Minibinder variants against a Nonomuraea signal transduction histidine kinase

Target sequence: MRGGRSLAETLGEDLDEWSARTGITVETWALPDHDVPPRLADGIRRALREALANVERFSRPRVVSVAITVSPSGLRMTVADDGEGTGWELAGLRAVFAELGGRVSANHLPGQGTTLTGVVARAR

Starting binder sequence: SILKLTPEEKKEIKNFLIEPIDDLADELDELLEEFGDEFSEEEIEAEITNELAKEWRKMREKYRKKQ

Here is the predicted structure of the unmutated complex.
Amino acid sequence: MRGGRSLAETLGEDLDEWSARTGITVETWALPDHDVPPRLADGIRRALREALANVERFSRPRVVSVAITVSPSGLRMTVADDGEGTGWELAGLRAVFAELGGRVSANHLPGQGTTLTGVVARAR
Amino acid sequence: SILKLTPEEKKEIKNFLIEPIDDLADELDELLEEFGDEFSEEEIEAEITNELAKEWRKMREKYRKKQ
């Protein structure tokens, strides 16, 4: 990141813009605490965009919880909402995680909402 | 973000999120060895991610009670 904006600041701004546009509150539990190679940073931003699009289109929540961590062990992205919607479309997310060497799934529990879980072992 | 987390809580949450990933590849290999004749890789992966999602929900509830 050049010019004083970290990956965390960039993702935070993406989340703020999305929240302002949709009226959905974002709880941010974790964001990466260091910069990463540009390809990984781009993948993280695209995956977040796709996950938030699913929340907006299919879930109708008041709140979405976001956590994104990167470590030597890998990447973990979780996007969770307590909305009533089901039927997330994962093709875009699967494509992004496949490019990163990872996997993604969405788990819906009636009455408890939907949680997206994306992971990349050895994300560099 | 509406969350008000102390530096110690942020570290705890980060470690909670990272720790299961440390062992993920080995865990998947072990489950595929034990159950791979009965379940596809996708089914085993879904079970792992389902457990991750359940534990994350519990962690969020813990911290929401503190707010």

None of these binders has been made or tested; all structures and binding effects are predictions.

1. If Ile13→Asp were made, binding would probably be severely compromised relative to the parent sequence (the best design so far, here the starting binder). Ile13, in the binder's first helix, rests against target Trp29, whereas the variant cannot be placed on the target with confidence. A charged carboxylate is presumably a poor substitute for hydrocarbon beside that ring. The replacement is dropped.

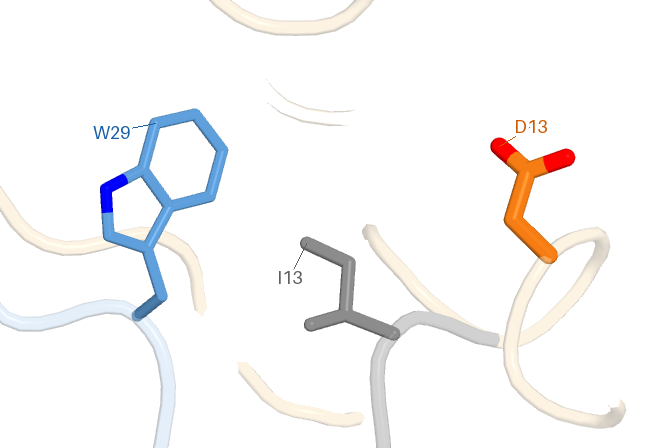
Ile13→Asp near target Trp29, with the variant overlaid on the earlier design's pose, the old side chain gray, the new one orange and target residues blue. The close-ups each come from a single predicted structure, whose polar contacts are dashed; only those that persist from model to model count as bonds in the text.

2. The Leu5→Trp variant, built from the parent sequence, is predicted to be a much weaker binder. Leu5, in the binder's N-terminal loop, only grazes target Trp29. Tryptophan makes fuller contact, but binder Ile18 and Ile21 lose their contacts with target Thr69 and Val119, respectively. Accommodating the large ring may shift the first helix. Leu5 stays.

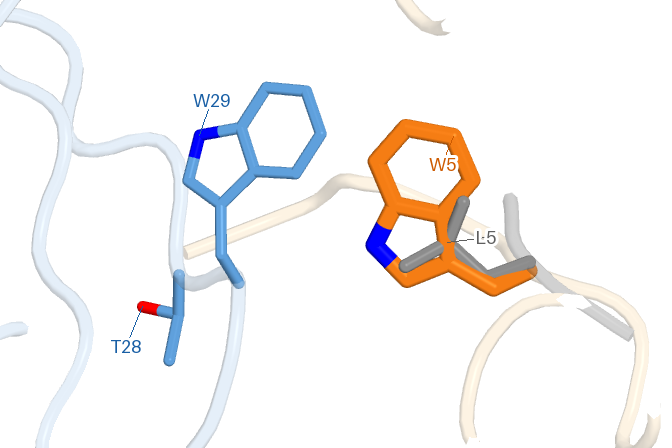
Leu5→Trp with target Thr28 and Trp29.

3. The binder bearing Leu24→Lys, Asn50→Trp and Arg57→Tyr is expected to stick less well than the parent sequence. In the first helix, Lys24 gives up leucine's hydrophobic contact with target Val119. In the second, Trp50 reaches beyond target Asn107 to His108 and Leu109, while Tyr57 touches target Gln112 without arginine's hydrogen bond. Either loss could matter, but the effects cannot be separated, and none of the replacements is kept.

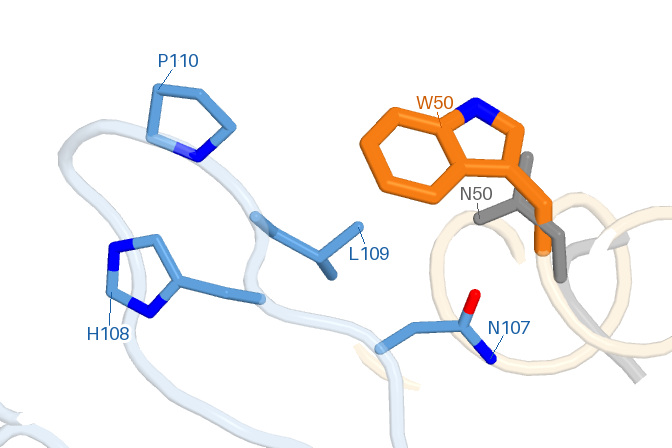
Asn50→Trp with target Asn107, His108, Leu109 and Pro110.

4. With Leu17→Ile, Leu24→Ala and Leu28→Tyr, the interface is likely far worse than that of the parent sequence. No reliable bound arrangement emerges. In the parent sequence, these first-helix leucines meet target Thr69 and Arg76 (Leu17), Val119 (Leu24) and, faintly, Arg103 (Leu28). Reshaping them together may spoil the helix's fit, though no single replacement can be blamed. All are discarded.

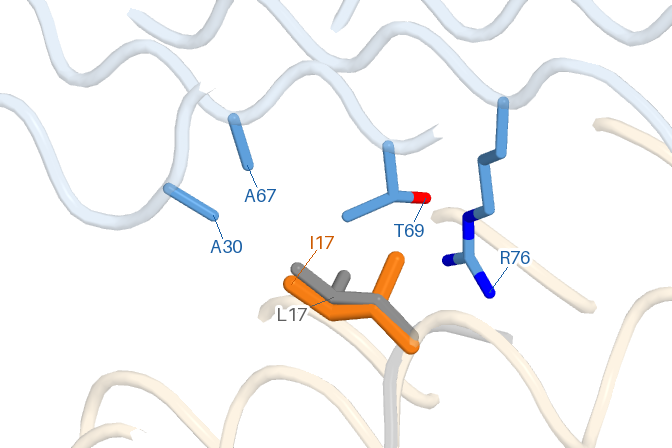
Leu17→Ile with target Ala30, Ala67, Thr69 and Arg76.

5. Introducing Arg60→Met is predicted to raise binding. Both side chains lie against target Trp29 from the binder's second helix, and methionine's flexible, nonpolar chain plausibly fits the ring better than arginine's broad guanidinium tip. Nearby, binder Lys54 gains contact with target Leu109, and binder Arg57 gains a hydrogen bond to the backbone of target Asp81. This variant becomes the parent sequence.

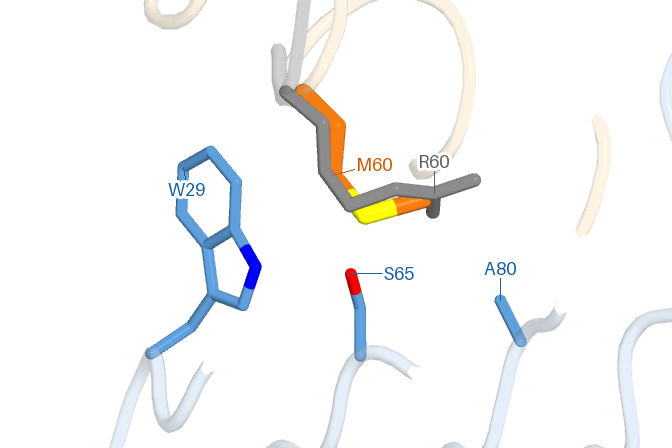
Arg60→Met with target Trp29, Ser65 and Ala80.

6. The thing to know about Ile2→Asn is that it leaves the predicted interaction essentially alone. Either side chain merely brushes target Val26, suggesting that this position at the binder's N-terminus contributes little. The parent sequence keeps Ile2.

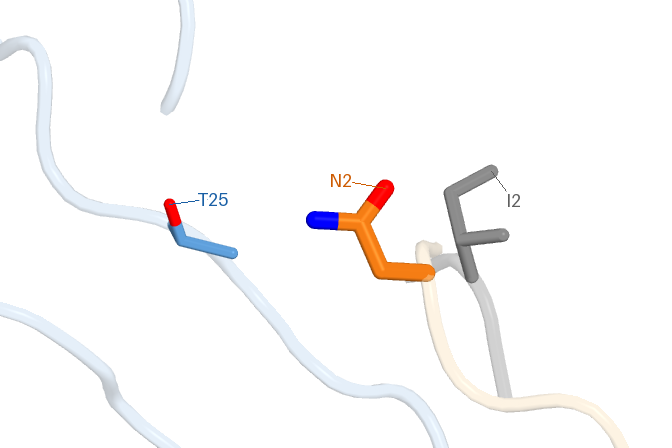
Ile2→Asn with target Thr25.

7. If Lys14→Val, Thr49→Leu and Leu52→Met were made, binding would probably improve. In the binder's second helix, Leu49 trades threonine's hydrogen bond to target Ser105 for broad contact with Arg103, Val104, Ser105, Thr117 and Val119, while binder Asn50 takes up bonding to Ser105. Met52 stays against target Arg76 but leaves Thr117. In the first helix, Val14 forfeits lysine's salt bridge to target Asp33 and hydrogen bond to the Leu31 backbone. Better nonpolar coverage of the target's strands may outweigh these losses, but the credit belongs to the set, which enters the parent sequence together.

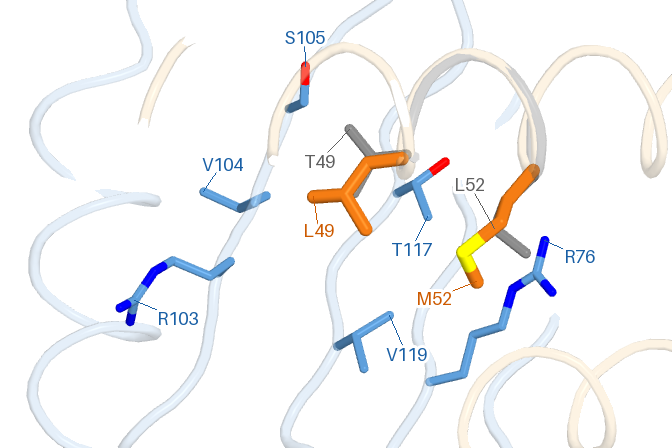
Thr49→Leu and Leu52→Met with target Arg76, Arg103, Val104, Ser105, Thr117 and Val119.

8. The Ile13→Val variant is modelled as neither stronger nor weaker than the parent sequence. Valine still rests on target Trp29. Given the result with aspartate, hydrophobic character seems to matter more here than exact length. Ile13 is retained.

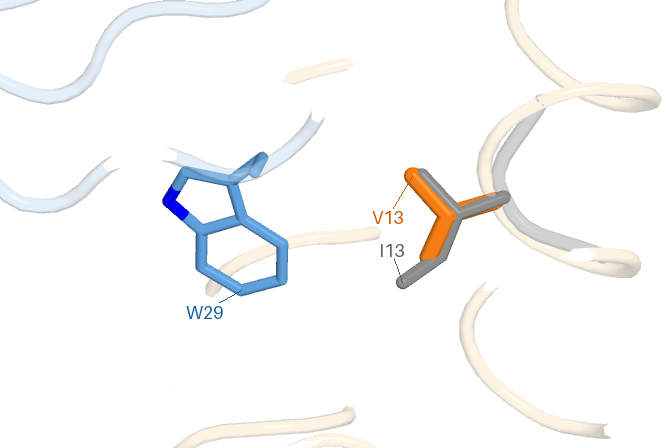
Ile13→Val with target Trp29.

9. The binder bearing Leu17→Tyr is predicted to stick far worse than the parent sequence. Tyrosine keeps leucine's contacts with target Thr69 and Arg76, adds Ala67 and hydrogen-bonds to Thr78, while binder Ile18 loses touch with Thr69. These contacts do not readily explain so large a drop; the ring may be too bulky for the space between helix and strands. Leu17 stays.

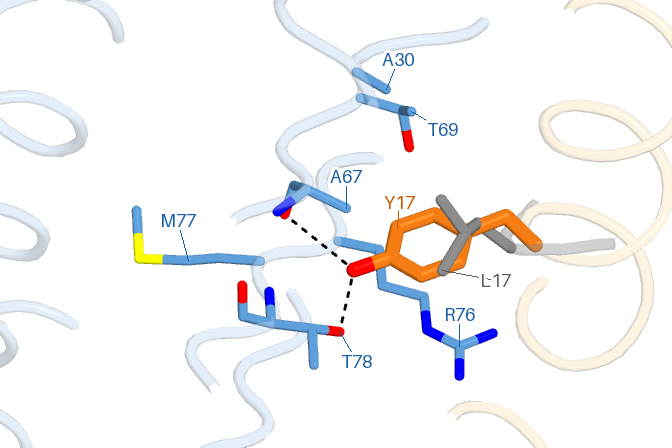
Leu17→Tyr with target Ala30, Ala67, Thr69, Arg76, Met77 and Thr78.

10. For Pro20→Ser, Ile21→Val and Ala46→Glu, the interface is likely about equal to that of the parent sequence. Ser20 hydrogen-bonds to target Arg76, which proline hardly reaches, but the backbone of binder Leu17 loses its own bond to that residue, perhaps an even exchange. Val21 keeps target Ser73, Val119 and Ala121 and adds Gly74 and Arg76. Glu46, like alanine, only skims target Ser105. The set is not adopted.

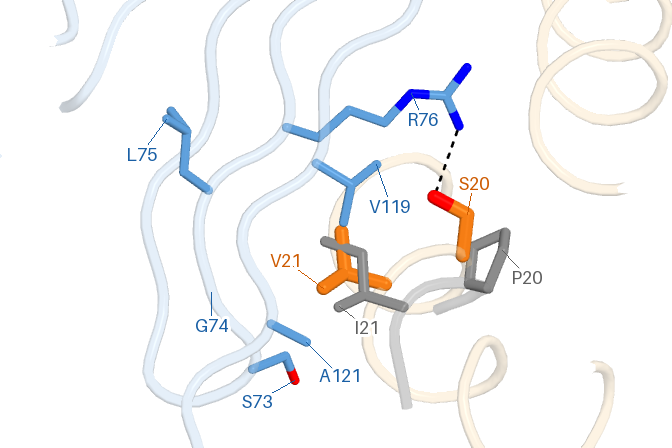
Ile21→Val and Pro20→Ser with target Ser73, Gly74, Leu75, Arg76, Val119 and Ala121.

11. Introducing Ile21→Val alone is expected to leave binding intact. Here valine touches target Ser73 and Arg76, giving up isoleucine's contacts with Val119 and Ala121. A smaller hydrophobic side chain apparently suffices at this meeting of loop and strands. The parent sequence is unchanged.

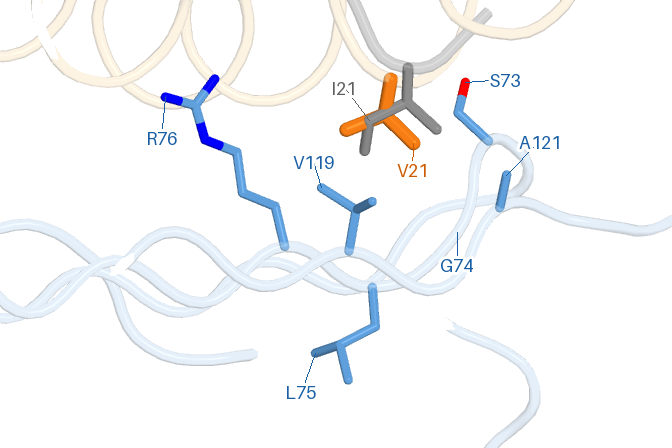
Ile21→Val with target Ser73, Gly74, Leu75, Arg76, Val119 and Ala121.

12. Taken together, Ile2→Asn, Ile18→Val and Met60→Lys make little difference to the predicted interaction. Asn2 is peripheral, Val18 preserves contact with target Thr69 and Ser71, and Lys60 lies on target Trp29 as methionine does. Lysine's slender chain may stand in for methionine, which suggests that positive charge alone does not explain arginine's poorer showing. None is carried forward.

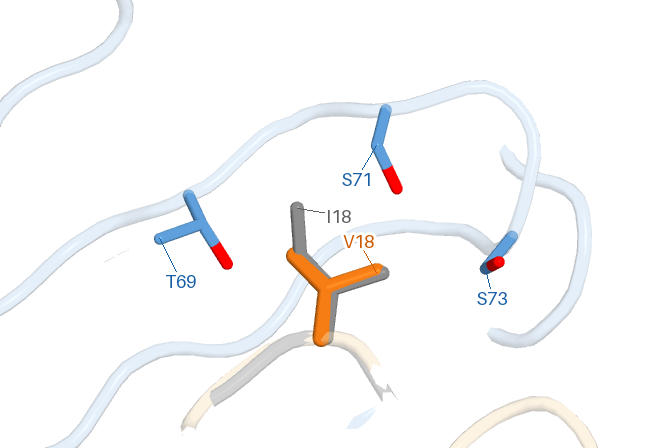
Ile18→Val with target Thr69, Ser71 and Ser73.

13. If Ile18→Val, Ile21→Val and Trp56→Phe were made, binding would probably be about the same. The valines retain target Ser71 and Ser73, respectively, but cover less of the strands. Phe56, in the second helix, keeps tryptophan's contacts with target Trp29 and Thr78 and adds Ala67 and Ala80, so a smaller aromatic ring seems able to serve. The parent sequence stands.

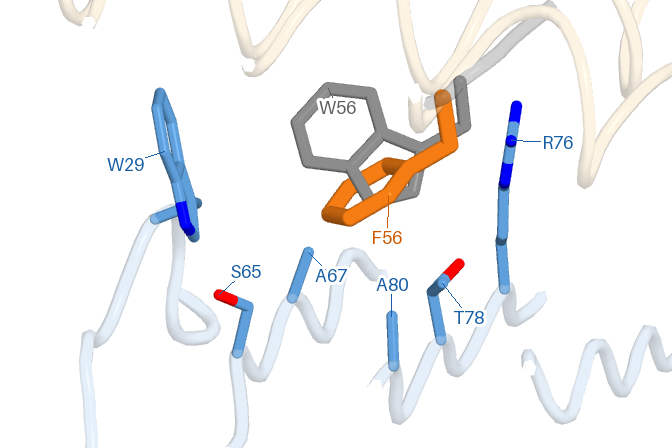
Trp56→Phe with target Trp29, Ser65, Ala67, Arg76, Thr78 and Ala80.

14. The variant combining Ile13→Val, Leu17→Tyr and Met60→Arg is computed to be a much weaker binder. Val13 and Arg60 both remain on target Trp29. Tyr17 again bonds to target Thr78, but its backbone bond to Arg76 is gone, and binder Ile21 leaves target Val119. Tyrosine is the main suspect, since it causes a large predicted drop by itself, and the return to arginine may contribute. The set is dropped.

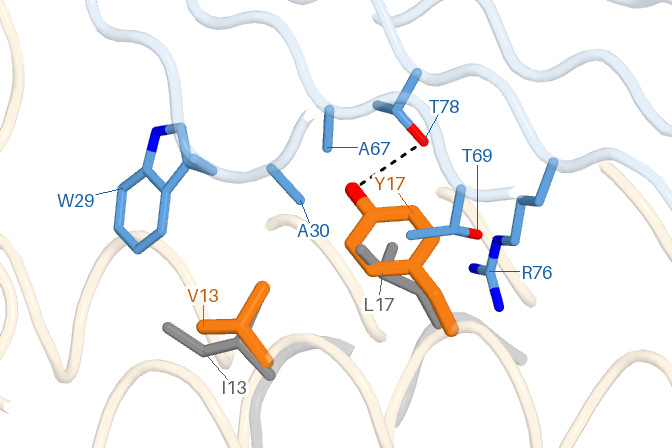
Leu17→Tyr and Ile13→Val with target Trp29, Ala30, Ala67, Thr69, Arg76 and Thr78.

15. The binder bearing Leu17→Ala, Asp22→Asn and Lys54→Ile should, by prediction, stick about as well as the parent sequence. Ala17 no longer lies against target Arg76, but keeps its backbone bond to it and its contact with Thr69. Asn22 preserves the hydrogen bond to target Ser73, suggesting that the charge is dispensable, and Ile54 has only slight contact with target Leu109, where lysine rests. In this combination at least, position 17 accepts a smaller side chain. None is kept.

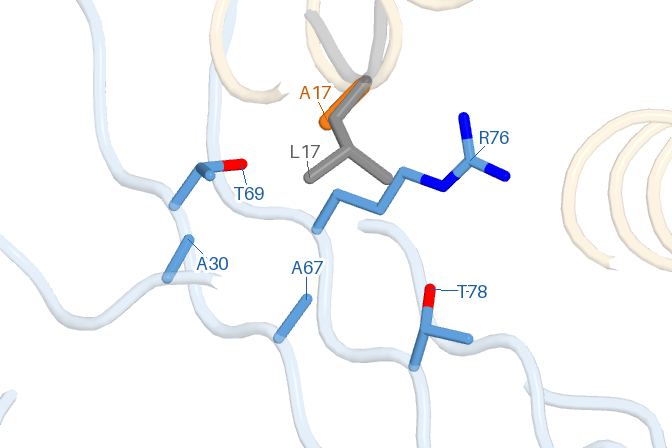
Leu17→Ala with target Ala30, Ala67, Thr69, Arg76 and Thr78.

16. With Ile18→Val alone, the interface is likely on a par with that of the parent sequence. Both side chains touch target Thr69 and Ser71, so isoleucine's extra carbon appears to add little. Ile18 remains.

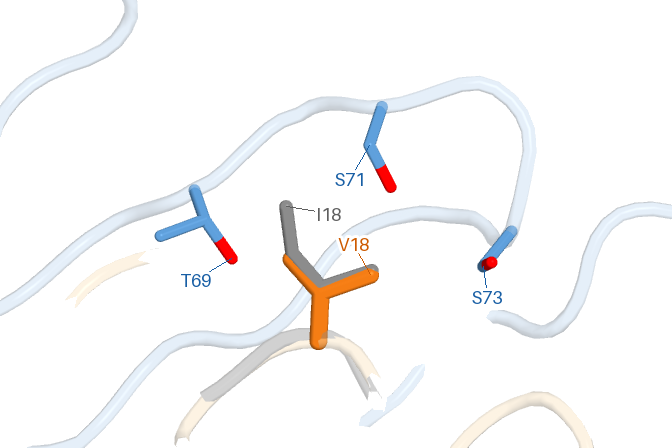
Ile18→Val with target Thr69, Ser71 and Ser73.

17. Introducing Met60→Phe is predicted to lower binding sharply. Phenylalanine keeps target Trp29 and adds Ala80. Binder Ile18 loses target Thr69, but that also happens in neutral variants, so the contacts leave the result unexplained. A rigid ring may fit poorly where the narrow, flexible chains of methionine and lysine can adapt. Met60 stays.

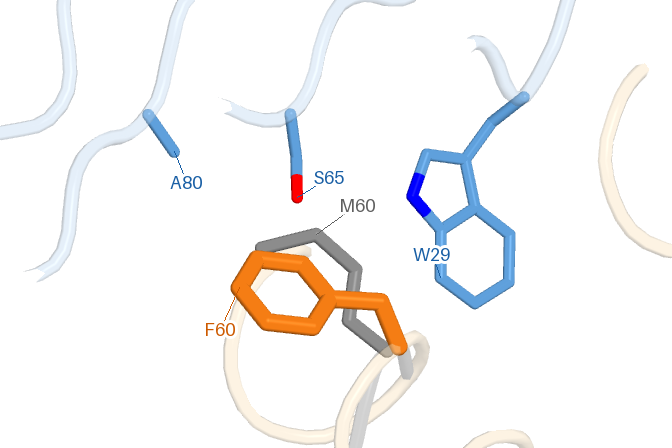
Met60→Phe with target Trp29, Ser65 and Ala80.

18. The thing to know about Arg57→Gln is that predicted binding hardly changes. Arginine hydrogen-bonds to target Thr115 and to the backbones of Asp81, Gln112 and Thr114. Glutamine keeps only the Thr115 bond and settles against target Leu109. The wider network may be worth little because water can satisfy the same groups. Arg57 is retained.

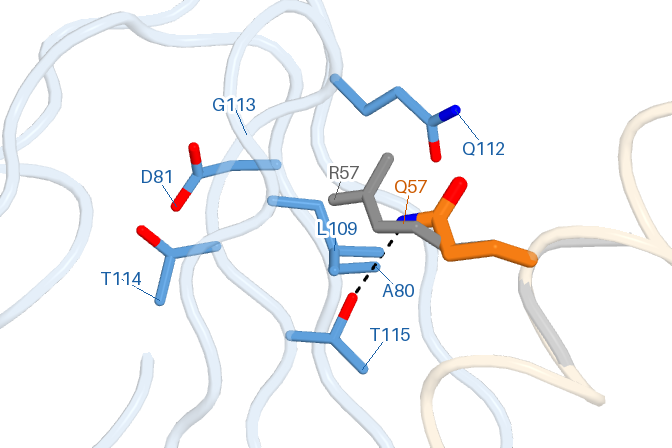
Arg57→Gln with target Ala80, Asp81, Leu109, Gln112, Gly113, Thr114 and Thr115.

19. If Ile21→Thr were made, binding would probably be compromised. Threonine keeps target Ser73 but loses Val119 and Ala121. The similarly shaped valine can lose those contacts without a predicted penalty, so the likelier cause is a polar hydroxyl in a partly hydrophobic site. The replacement is dropped.

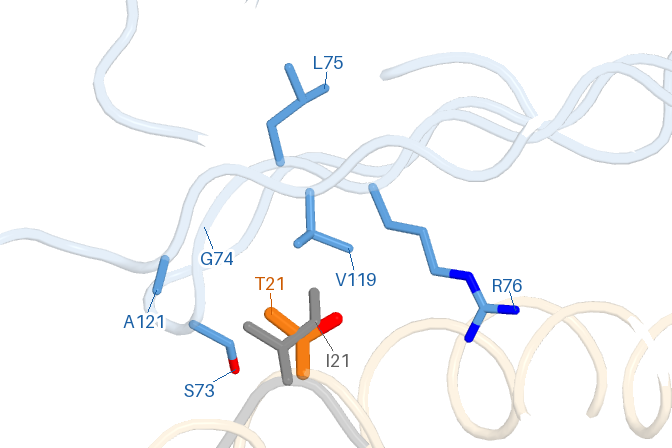
Ile21→Thr with target Ser73, Gly74, Leu75, Arg76, Val119 and Ala121.

The best design overall is variant 7, which carries Lys14→Val, Thr49→Leu, Leu52→Met and Arg60→Met. It is predicted to bind better than the starting binder, with a confidently modelled interface.

Final binder sequence: SILKLTPEEKKEIVNFLIEPIDDLADELDELLEEFGDEFSEEEIEAEILNEMAKEWRKMMEKYRKKQ

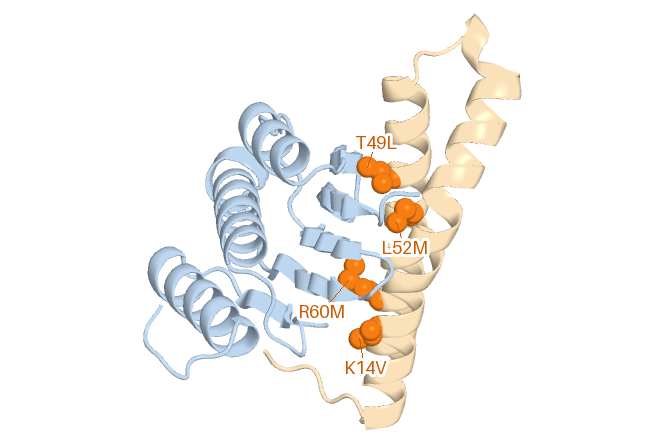
The whole final complex, with the target pale blue, the binder pale orange and the side chains that differ from the start as orange spheres.

The predictions favor a binder that covers the target's strands and Trp29 with well-fitting nonpolar side chains. Around target Trp29, they favor isoleucine or valine at binder position 13, an aromatic ring at 56 and a slender, flexible chain such as methionine at 60. Along the first helix, they favor leucine at 17, with alanine tolerated in combination, and isoleucine or valine at 18 and 21, facing target Thr69, Ser71 and Ser73. Leu24 against target Val119 is best left in place, although it is only ever replaced alongside other residues. Leu49, spanning target Arg103 to Ser105, Thr117 and Val119, is favored as a set with Val14 and Met52.

Polar contacts appear more forgiving: amides at binder positions 22 and 57 keep hydrogen bonds to target Ser73 and Thr115. The predictions disfavor aspartate at 13, threonine at 21, arginine at 60, and aromatic rings in place of Leu5, Leu17 or Met60, even though each of those rings adds contacts.